# Fitting an antibody Fv to the loops of a head decoration protein

How does an antibody grip a surface made mostly of loops? This site on the head decoration protein from Enterobacterales mixes small residues and exposed backbone with scattered hydrophobic and charged side chains. A binder has to pack against that uneven surface while making up for the hydrogen bonds to water that it displaces.

Target: MAHIEEFVHHQPLGGSDDANTAIGAAEIAADTPALTPLMLDATKGLLMPWDGANAGTAIGVLALNVTAGQASVTYYKSGTFRTSDLLWPAGLSAEQKQNAFVGSAVSVN

Starting Fv: VH: QVQLVQSGAEVKKPGASVKVSCKAFGYTFTDSDIHWVRQAPGQGLEWVGWIRLSDGDTNYAQKFQGRVTMTRDTSISTAYMELSRLRSDDTAVYYCARETNGIQRIGIWGQGTMVTVSS VL: DIQMTQSPSSVSASVGDRVTIACRASESISRRFNWYQQRPGKAPQLLIYAADFLDSGVPSRFSGSGSGTDFTLTINSLQPEDFATYYCQQLLDPPLTFGGGTKLEIK

The two are predicted to dock like this:
């Protein structure tokens, strides 16, 4: 299993804030693309794709593609991202995307 | 085994309503969203709308706004689509499909429910 | 609404051929894009999500590419079971529109 953590400048950052990454424990059910918004599972505390349900519960952005079953992921815990570059859950309104990360160190524009 | 099982075929007259059910098996029902897609005979796929199963939030294609209602009953792991004021061009197979939590993976489809609207 | 234009509307090919199917969005949709296969009389099946992620259980002869407005589905070494209609879908903004379909016929 590859464990190399890489900072790739081509990341779709939408502002002047430096993005910071971390490695976190995760529960990934299916192959998941980089730039997927992430949340913490309320029960287990594991990172997983954000479900789009509650404003302010997206807390990070997946930094690298991950495969199903991967127990840890590299993610951006901070930074400013262009809304159009993130791989949102389907069906969200513009307002839901704008407010997804309110209260976290991540913002979108 | 993850699957979606839909209610049986319906024959309706213009002006009536139809309610199609979509029962989920083999996964935690509220960890996903359900899309509804229809296909008229010999035609392509048309998105009708979407319901988030965790909170019941919905989004409908504008052409169905005011005529479609999507609901769910989490106690029996079942999603519903109701279409009212039916007309002949609503004749189609109606599919429910599951989106894997948050990643656009619409990977599990029901078998489809034929709705025929005729006078 | 975002329009999805598929081409060609139909294609005939032989077993073993390489086939490509194109889909164009009327505005940039980044990678908010899926491909589906529908065999006659069956429900659609997901092939590819997020433009180039192969869904679980889909044969590796299928691949997707593209970002923005222009997307392709490629089938390498066409098999008899690939006789089907293929649809693209944008997932950027509702209504989450499909392309008109491409019918693949095996010679």
């Amino acid at each position: 299993m590859a464990h190399i953590e890489e900072f790739v400048h081509h990341q779709p950052l939408g502002g002047s804030d430096d993005a910071n990454t971390a490695i976190g424990a995760a529960e990934i059910a299916a192959d998941t693309p980089a730039l997927t918004p992430l949340m913490l599972d309320a029960t287990k505390g594991l990172l997983m794709p954000w479900d789009g349900a509650n404003a302010g519960t997206a807390i990070g952005v997946l930094a690298l593609n991950v495969t199903a079953g991967q127990a840890s992921v590299t993610y951006y815990k901070s930074g400013t991202f262009r809304t159009s570059d993130l791989l949102w859950p389907a069906g969200l309104s513009a307002e839901q995307k704008q407010n997804a990360f309110v209260g976290s160190a991540v913002s979108v524009n | 085994q993850v699957q979606l099982v839909q209610s049986g075929a319906e024959v309706k007259k213009p002006g009536a309503s139809v309610k199609v059910s979509c029962k989920a098996f083999g996964y935690t029902f509220t960890d996903s969203d359900i899309h509804w897609v229809r296909q008229a005979p010999g035609q392509g796929l048309e998105w009708v709308g979407w319901i988030r199963l965790s909170d019941g939030d919905t989004n409908y294609a504008q052409k169905f706004q005011g005529r479609v209602t999507m609901t769910r009953d989490t106690s029996i792991s079942t999603a519903y689509m109701e279409l009212s004021r039916l007309r002949s061009d609503d004749t189609a197979v109606y599919y429910c499909a599951r989106e894997t939590n948050g990643i656009q993976r619409i990977g599990i489809w029901g078998q489809g429910t034929m709705v025929t609207v005729s006078s | 609404d975002i329009q999805m234009t598929q081409s060609p509307s139909s294609v005939s090919a032989s077993v073993g051929d390489r086939v490509t199917i194109a889909c164009r969005a009327s505005e940039s949709i980044s990678r908010r894009f899926n491909w589906y296969q529908q065999r006659p009389g069956k429900a659609p099946q997901l092939l590819i999500y997020a433009a180039d992620f192969l869904d679980s259980g889909v044969p590796s002869r299928f691949s997707g590419s593209g970002s923005g407005t222009d997307f392709t589905l490629t089938i390498n070494s066409l098999q008899p079971e690939d006789f089907a209609t293929y649809y693209c879908q944008q997932l950027l903004d509702p209504p989450l529109t499909f392309g008109g379909g491409t019918k693949l016929e095996i010679k």

Computation, not experiment, supplies every structure here and every verdict on whether binding gains, suffers or holds. Heavy- and light-chain residues carry the prefixes H: and L:, while target residues have none. Numbering is sequential along each chain.

## 1. H:D33S + H:D55N

H:D33S + H:D55N is predicted to improve binding and becomes the baseline for the next step. H:33 in CDR-H1 has no persistent target contact before or after, and H:55 in CDR-H2 only grazes A53 either way. Elsewhere, H:N101 stops packing against D51. The mutations remove negative charge, but the contacts do not explain the gain.

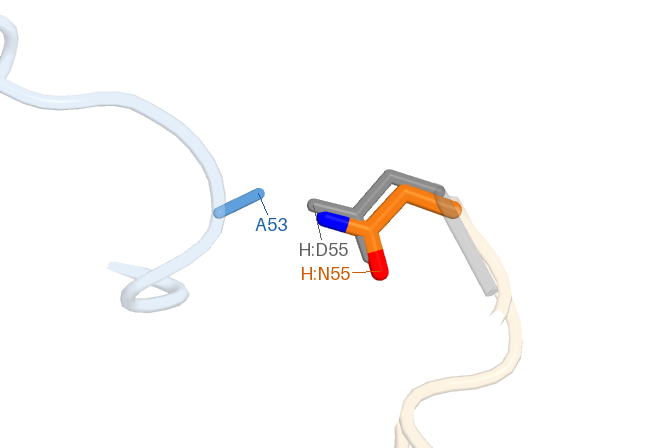
H:D55N beside A53, with the old side chain in gray, the new one in orange and the target in blue. Only one of the repeated predictions is pictured each time, with dashes for its possible hydrogen bonds; only those that persist from model to model count as bonds in the text.

## 2. H:L53P + H:G102M

With H:L53P + H:G102M, predicted binding is stronger, and both mutations are kept. In CDR-H3, glycine only brushes target W50 and L87–P89, whereas methionine packs against D51 and P89. H:I103 gains contact with T32 and H:Q104 hydrogen-bonds to the W88 backbone, although L:R32 stops packing on W88. H:P53 makes no lasting contact but may stiffen CDR-H2, so either mutation could be responsible.

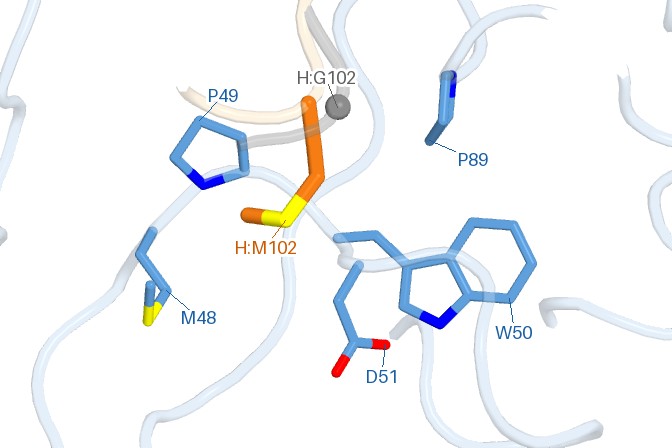
H:G102M among target residues M48, P49, W50, D51 and P89.

## 3. H:E99M + H:I103A

The CDR-H3 pair H:E99M + H:I103A ranks far lower and is dropped. No reliable pose emerges. In the baseline, H:E99 packs on A90 and hydrogen-bonds to its backbone, while H:I103 rests against T32 and P49. Methionine probably cannot replace that bond, nor alanine that packing.

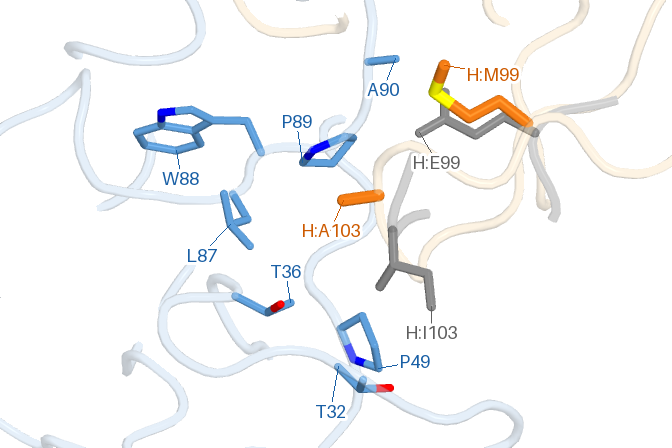
H:E99M + H:I103A overlaid on the baseline pose, near T32, P49 and A90.

## 4. H:R52W + H:M102A

For H:R52W + H:M102A, predicted affinity is lower, so the baseline stands. H:A102 still touches D51 and P89. In CDR-H2, tryptophan packs against D51 and A53 but gives up arginine's packing and backbone hydrogen bond at G52, a plausible source of the loss.

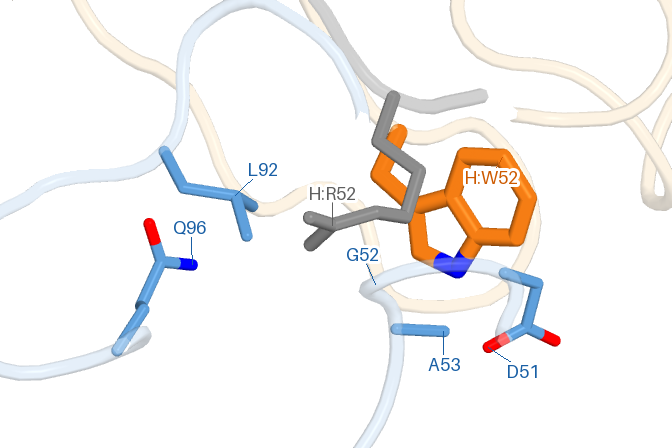
H:R52W with D51, G52, A53, L92 and Q96.

## 5. H:Q104E + L:R32Y

H:Q104E + L:R32Y is predicted to impair binding severely and is discarded. Its pose is uncertain. In the baseline, H:Q104 bonds to the W88 backbone, and L:R32 in CDR-L1 to those of T83 and L86. Unlike glutamine, a charged glutamate cannot donate a side-chain hydrogen bond, which may matter here.

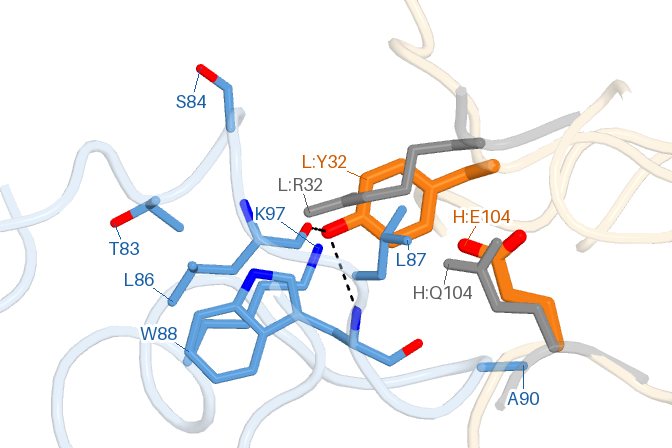
H:Q104E + L:R32Y near T83, L86, L87, W88 and K97.

## 6. H:Q104L + L:P94F

Predicted binding is much weaker with H:Q104L + L:P94F, and neither is kept. Leucine merely skims W88, without glutamine's hydrogen bond. In CDR-L3, phenylalanine sits on G91 as proline does, but the bonds from H:N59 to G91 and H:D57 to Q96 disappear. Both the missing amide and the added bulk could contribute.

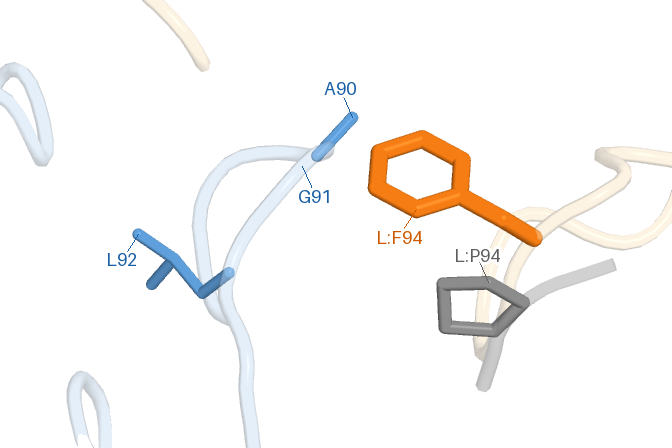
L:P94F beside A90, G91 and L92.

## 7. H:E99L + L:P94E

H:E99L + L:P94E is predicted to be very harmful and is set aside. Without a dependable pose, explanations are tentative: leucine lacks the carboxylate that bonds to A90, and L:E94 puts a charge where proline lies against G91.

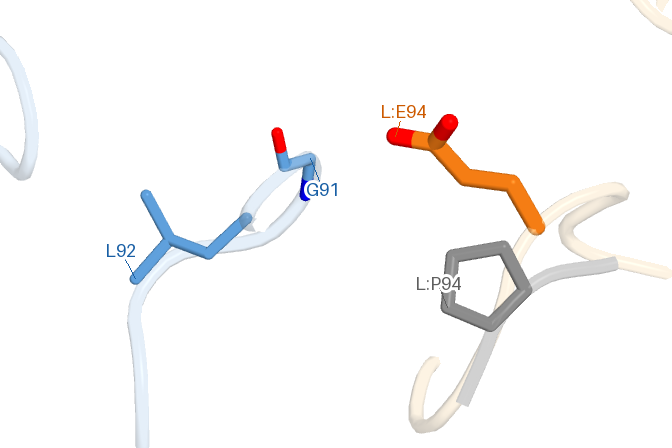
L:P94E next to G91 and L92.

## 8. H:W50Y + H:N55G

H:W50Y + H:N55G, both in CDR-H2, is predicted to be harmless but no better, so it is not adopted. The ring at H:50 shifts from L92 to G91, and L:L96 gains contact with A90. Glycine loses the bond that H:N55 makes to the A53 backbone in this baseline, suggesting that it is dispensable or compensated.

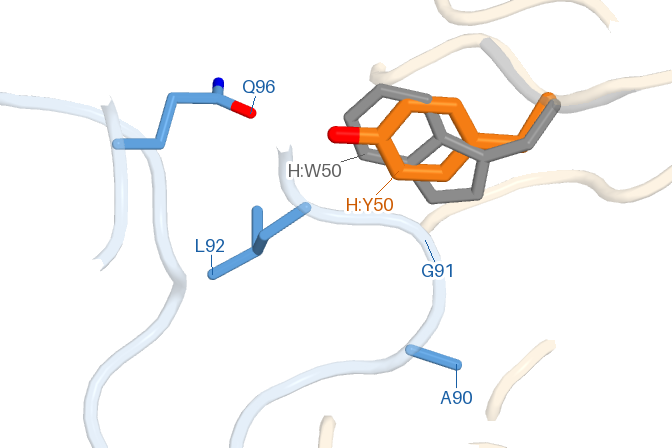
H:W50Y with A90, G91, L92 and Q96.

## 9. L:R31Y + L:F53Y

L:R31Y + L:F53Y ranks far below the baseline, which stays. The variant cannot be placed reliably. L:R31 in CDR-L1 has only glancing contacts in the baseline, whereas L:F53 in CDR-L2 nestles against D31, T32, P33 and N65. An added hydroxyl might fit poorly there, but the two mutations cannot be separated.

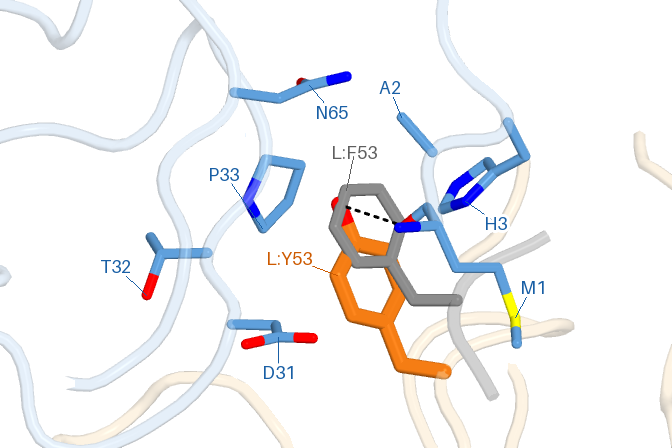
L:F53Y near D31, T32, P33 and N65.

## 10. H:M102Y + H:I103T

H:M102Y + H:I103T gives much lower predicted affinity and is dropped. Tyrosine retains contact with D51 and P89, while threonine keeps P49 but loses T32. The bonds from H:N55 to A53 and H:D57 to Q96 also go, despite new contacts elsewhere. A rigid ring beside a smaller, more polar residue may seat CDR-H3 less well.

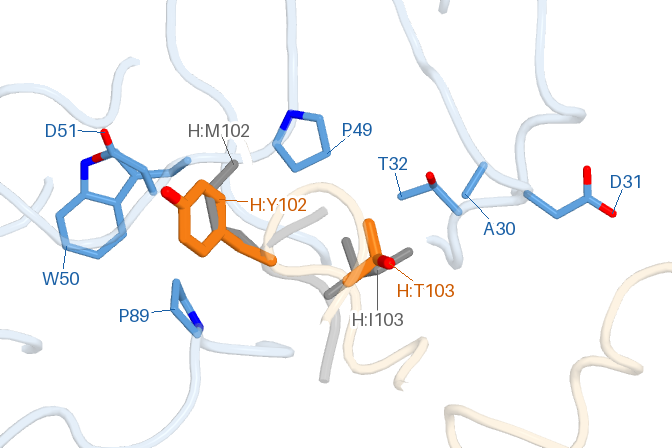
H:M102Y + H:I103T with T32, P49, D51 and P89.

## 11. H:H35W + L:R31F

H:H35W + L:R31F is predicted to impair binding greatly and is not retained. In CDR-H1, tryptophan packs on A90 as histidine does. L:F31 finds no stable partner where arginine grazes P33, A34 and L87, and L:A50 loses P33. Crowding by tryptophan is possible, but the contacts hardly explain so large a drop.

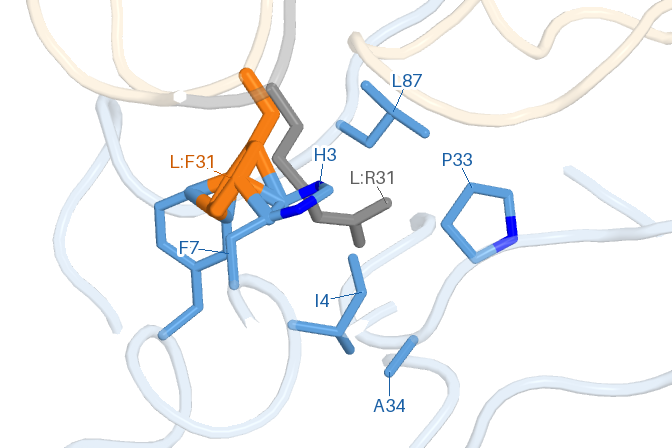
L:R31F with target residues I4, F7, P33, A34 and L87.

## 12. L:R32Y + L:P94L

L:R32Y + L:P94L leaves predicted binding about the same, and the baseline holds. Tyrosine removes a positive charge near K97, packs on S84 and W88, and hydrogen-bonds to W88 and the L86 backbone. Leucine still meets G91. Losing the L:D93 salt bridge to K97 and the H:D57 bond to Q96 may offset any gain. Tolerance of tyrosine here points toward H:Q104E as the problem in step 5.

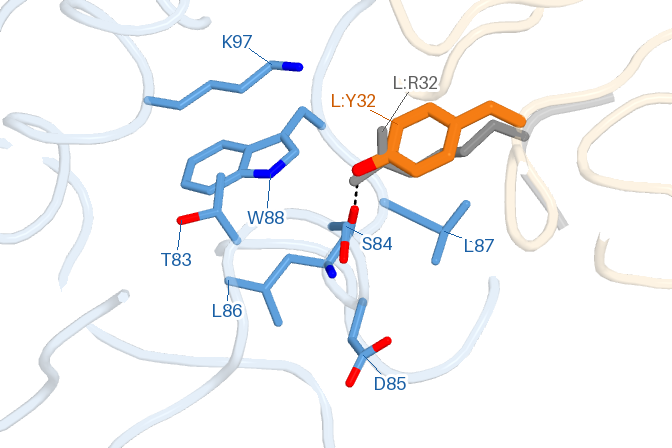
L:R32Y alongside T83–W88 and K97.

## 13. H:E99S + L:P94L

With H:E99S + L:P94L, predicted binding is far weaker, and the pair is discarded. No trustworthy pose results. Because L:P94L is tolerated in step 12, suspicion falls on serine, which is probably too short to reach the A90 backbone.

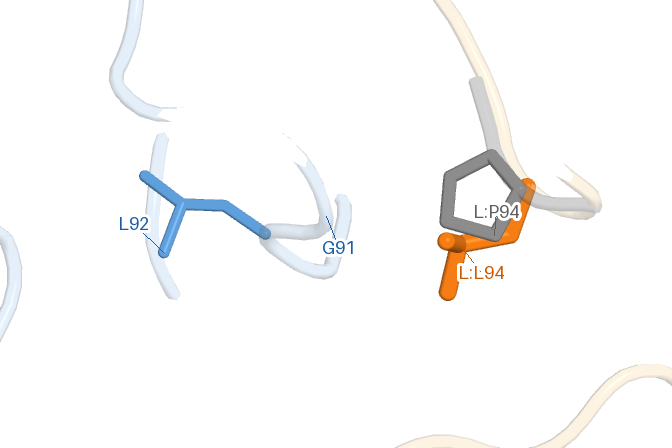
L:P94L overlaid on the baseline pose, beside G91 and L92.

## 14. L:R32N + L:A50Y

L:R32N + L:A50Y is predicted to be helpful and forms the new baseline. Asparagine trades arginine's backbone bonds at T83 and L86 for a bond at S84, and may relieve repulsion from K97. In CDR-L2, tyrosine keeps alanine's P33 contact, reaches L87 and bonds to the D85 backbone. The heavy chain gains hydrogen bonds to G91 and D51 but loses those to A53 and Q96, so credit is hard to assign.

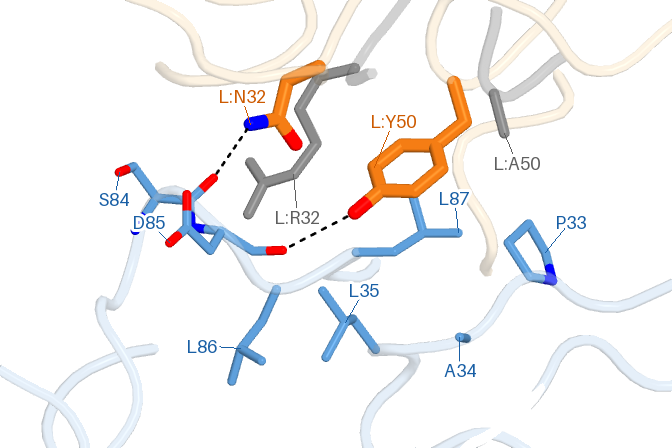
L:R32N + L:A50Y near P33 and S84–L87.

## 15. L:Y50A + L:P94T

Predicted affinity is higher with L:Y50A + L:P94T, and both carry forward. The restored alanine packs only on P33, but L:R31 now covers L87, L:N32 bonds to the L86 backbone and L:F53 regains D31. Threonine preserves the G91 contact. L:Y50 thus appears unnecessary in this setting, which makes L:R32N the likelier lasting benefit of step 14.

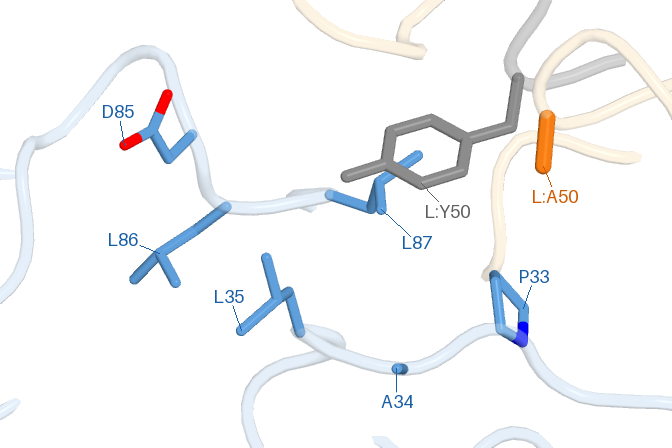
L:Y50A with P33–L35 and D85–L87.

## 16. H:N55D + H:M102G

The double reversion H:N55D + H:M102G ranks about level with the baseline and is not adopted. H:55 still grazes A53, while glycine exchanges methionine's packing on D51 and P89 for faint contacts. This hints that H:D33S and H:L53P matter more in steps 1 and 2 than their lack of contacts suggests, though the background has since changed.

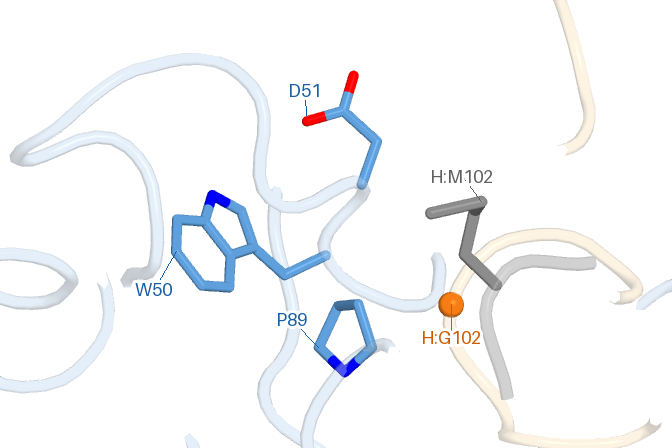
H:M102G beside target residues W50, D51 and P89.

## 17. H:Q104P + H:R105F

H:Q104P + H:R105F, in CDR-H3, is predicted to be strongly harmful and is dropped. Proline touches W88 without bonding to it, and phenylalanine loses arginine's contact with A30. H:M102 also leaves P89, and L:R31 leaves L87. The lost hydrogen bond fits steps 5 and 6, and proline may also distort the loop.

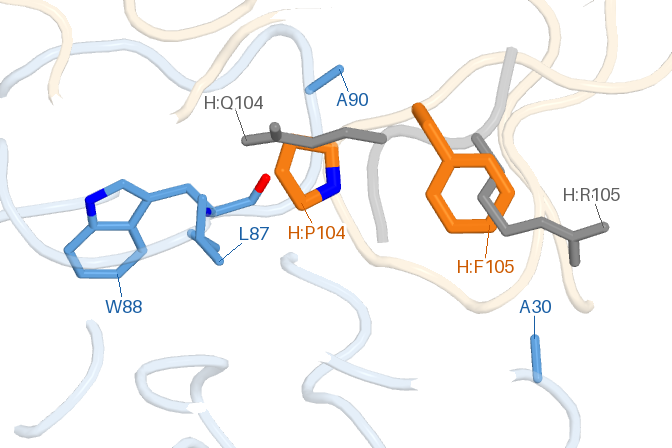
H:Q104P + H:R105F with A30, L87, W88 and A90.

## 18. H:E99S + H:R105Y

H:E99S + H:R105Y ranks much lower, leaving the baseline unchanged. Neither new side chain holds a target contact, so the bond to A90 and the packing on A30 both vanish. H:M102 moves from P89 to P49. The result again suggests a need for glutamate at H:99, although H:R105Y may share the blame.

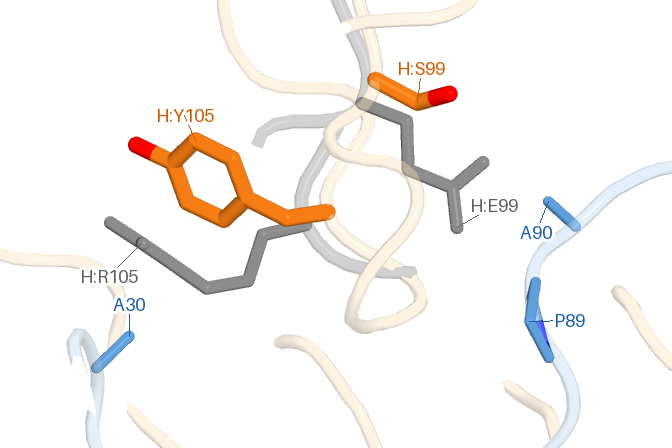
H:E99S + H:R105Y near A30, P89 and A90.

## The best design

The design from step 15 is the best overall and ranks far higher than the start. It carries H:D33S + H:L53P + H:D55N + H:G102M + L:R32N + L:P94T.

Final Fv: VH: QVQLVQSGAEVKKPGASVKVSCKAFGYTFTDSSIHWVRQAPGQGLEWVGWIRPSNGDTNYAQKFQGRVTMTRDTSISTAYMELSRLRSDDTAVYYCARETNMIQRIGIWGQGTMVTVSS VL: DIQMTQSPSSVSASVGDRVTIACRASESISRNFNWYQQRPGKAPQLLIYAADFLDSGVPSRFSGSGSGTDFTLTINSLQPEDFATYYCQQLLDTPLTFGGGTKLEIK

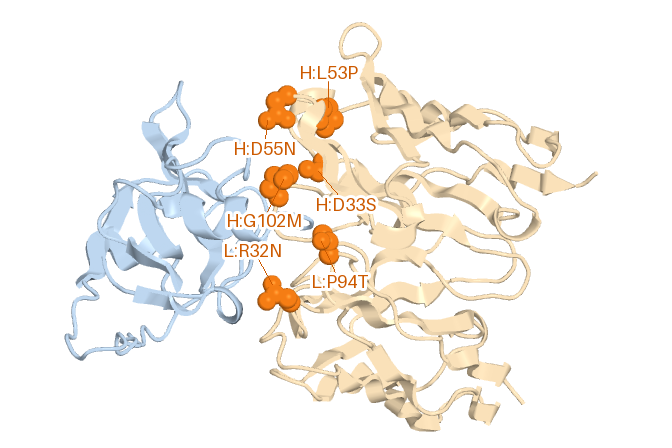
The whole final complex, with the target in pale blue, the binder in pale orange and side chains that differ from the start as orange spheres.

## What this target wants

The predictions favor polar side chains that reach the target's exposed backbone: glutamate at H:99 for A90, glutamine at H:104 for W88, arginine at H:52 for G52 and a neutral asparagine at L:32 for S84 and L86. Around these, they favor keeping hydrophobic H:I103 against T32 and P49, aromatic L:F53 over D31–P33, and long H:R105 at A30. Acidic L:D93 pairs with K97, and compact threonine suits L:94 beside G91. H:55 and H:102 appear more forgiving, and alanine suffices at L:50.

Because the mutations come in pairs, single-position preferences remain inferences. The most consistent warning is against replacing H:E99 or H:Q104, since every variant that does so has far weaker predicted binding. More tentatively, the predictions disfavor shrinking H:I103, enlarging H:H35 or L:F53, and placing aromatic rings at H:52, H:102, H:105, L:31 or L:94.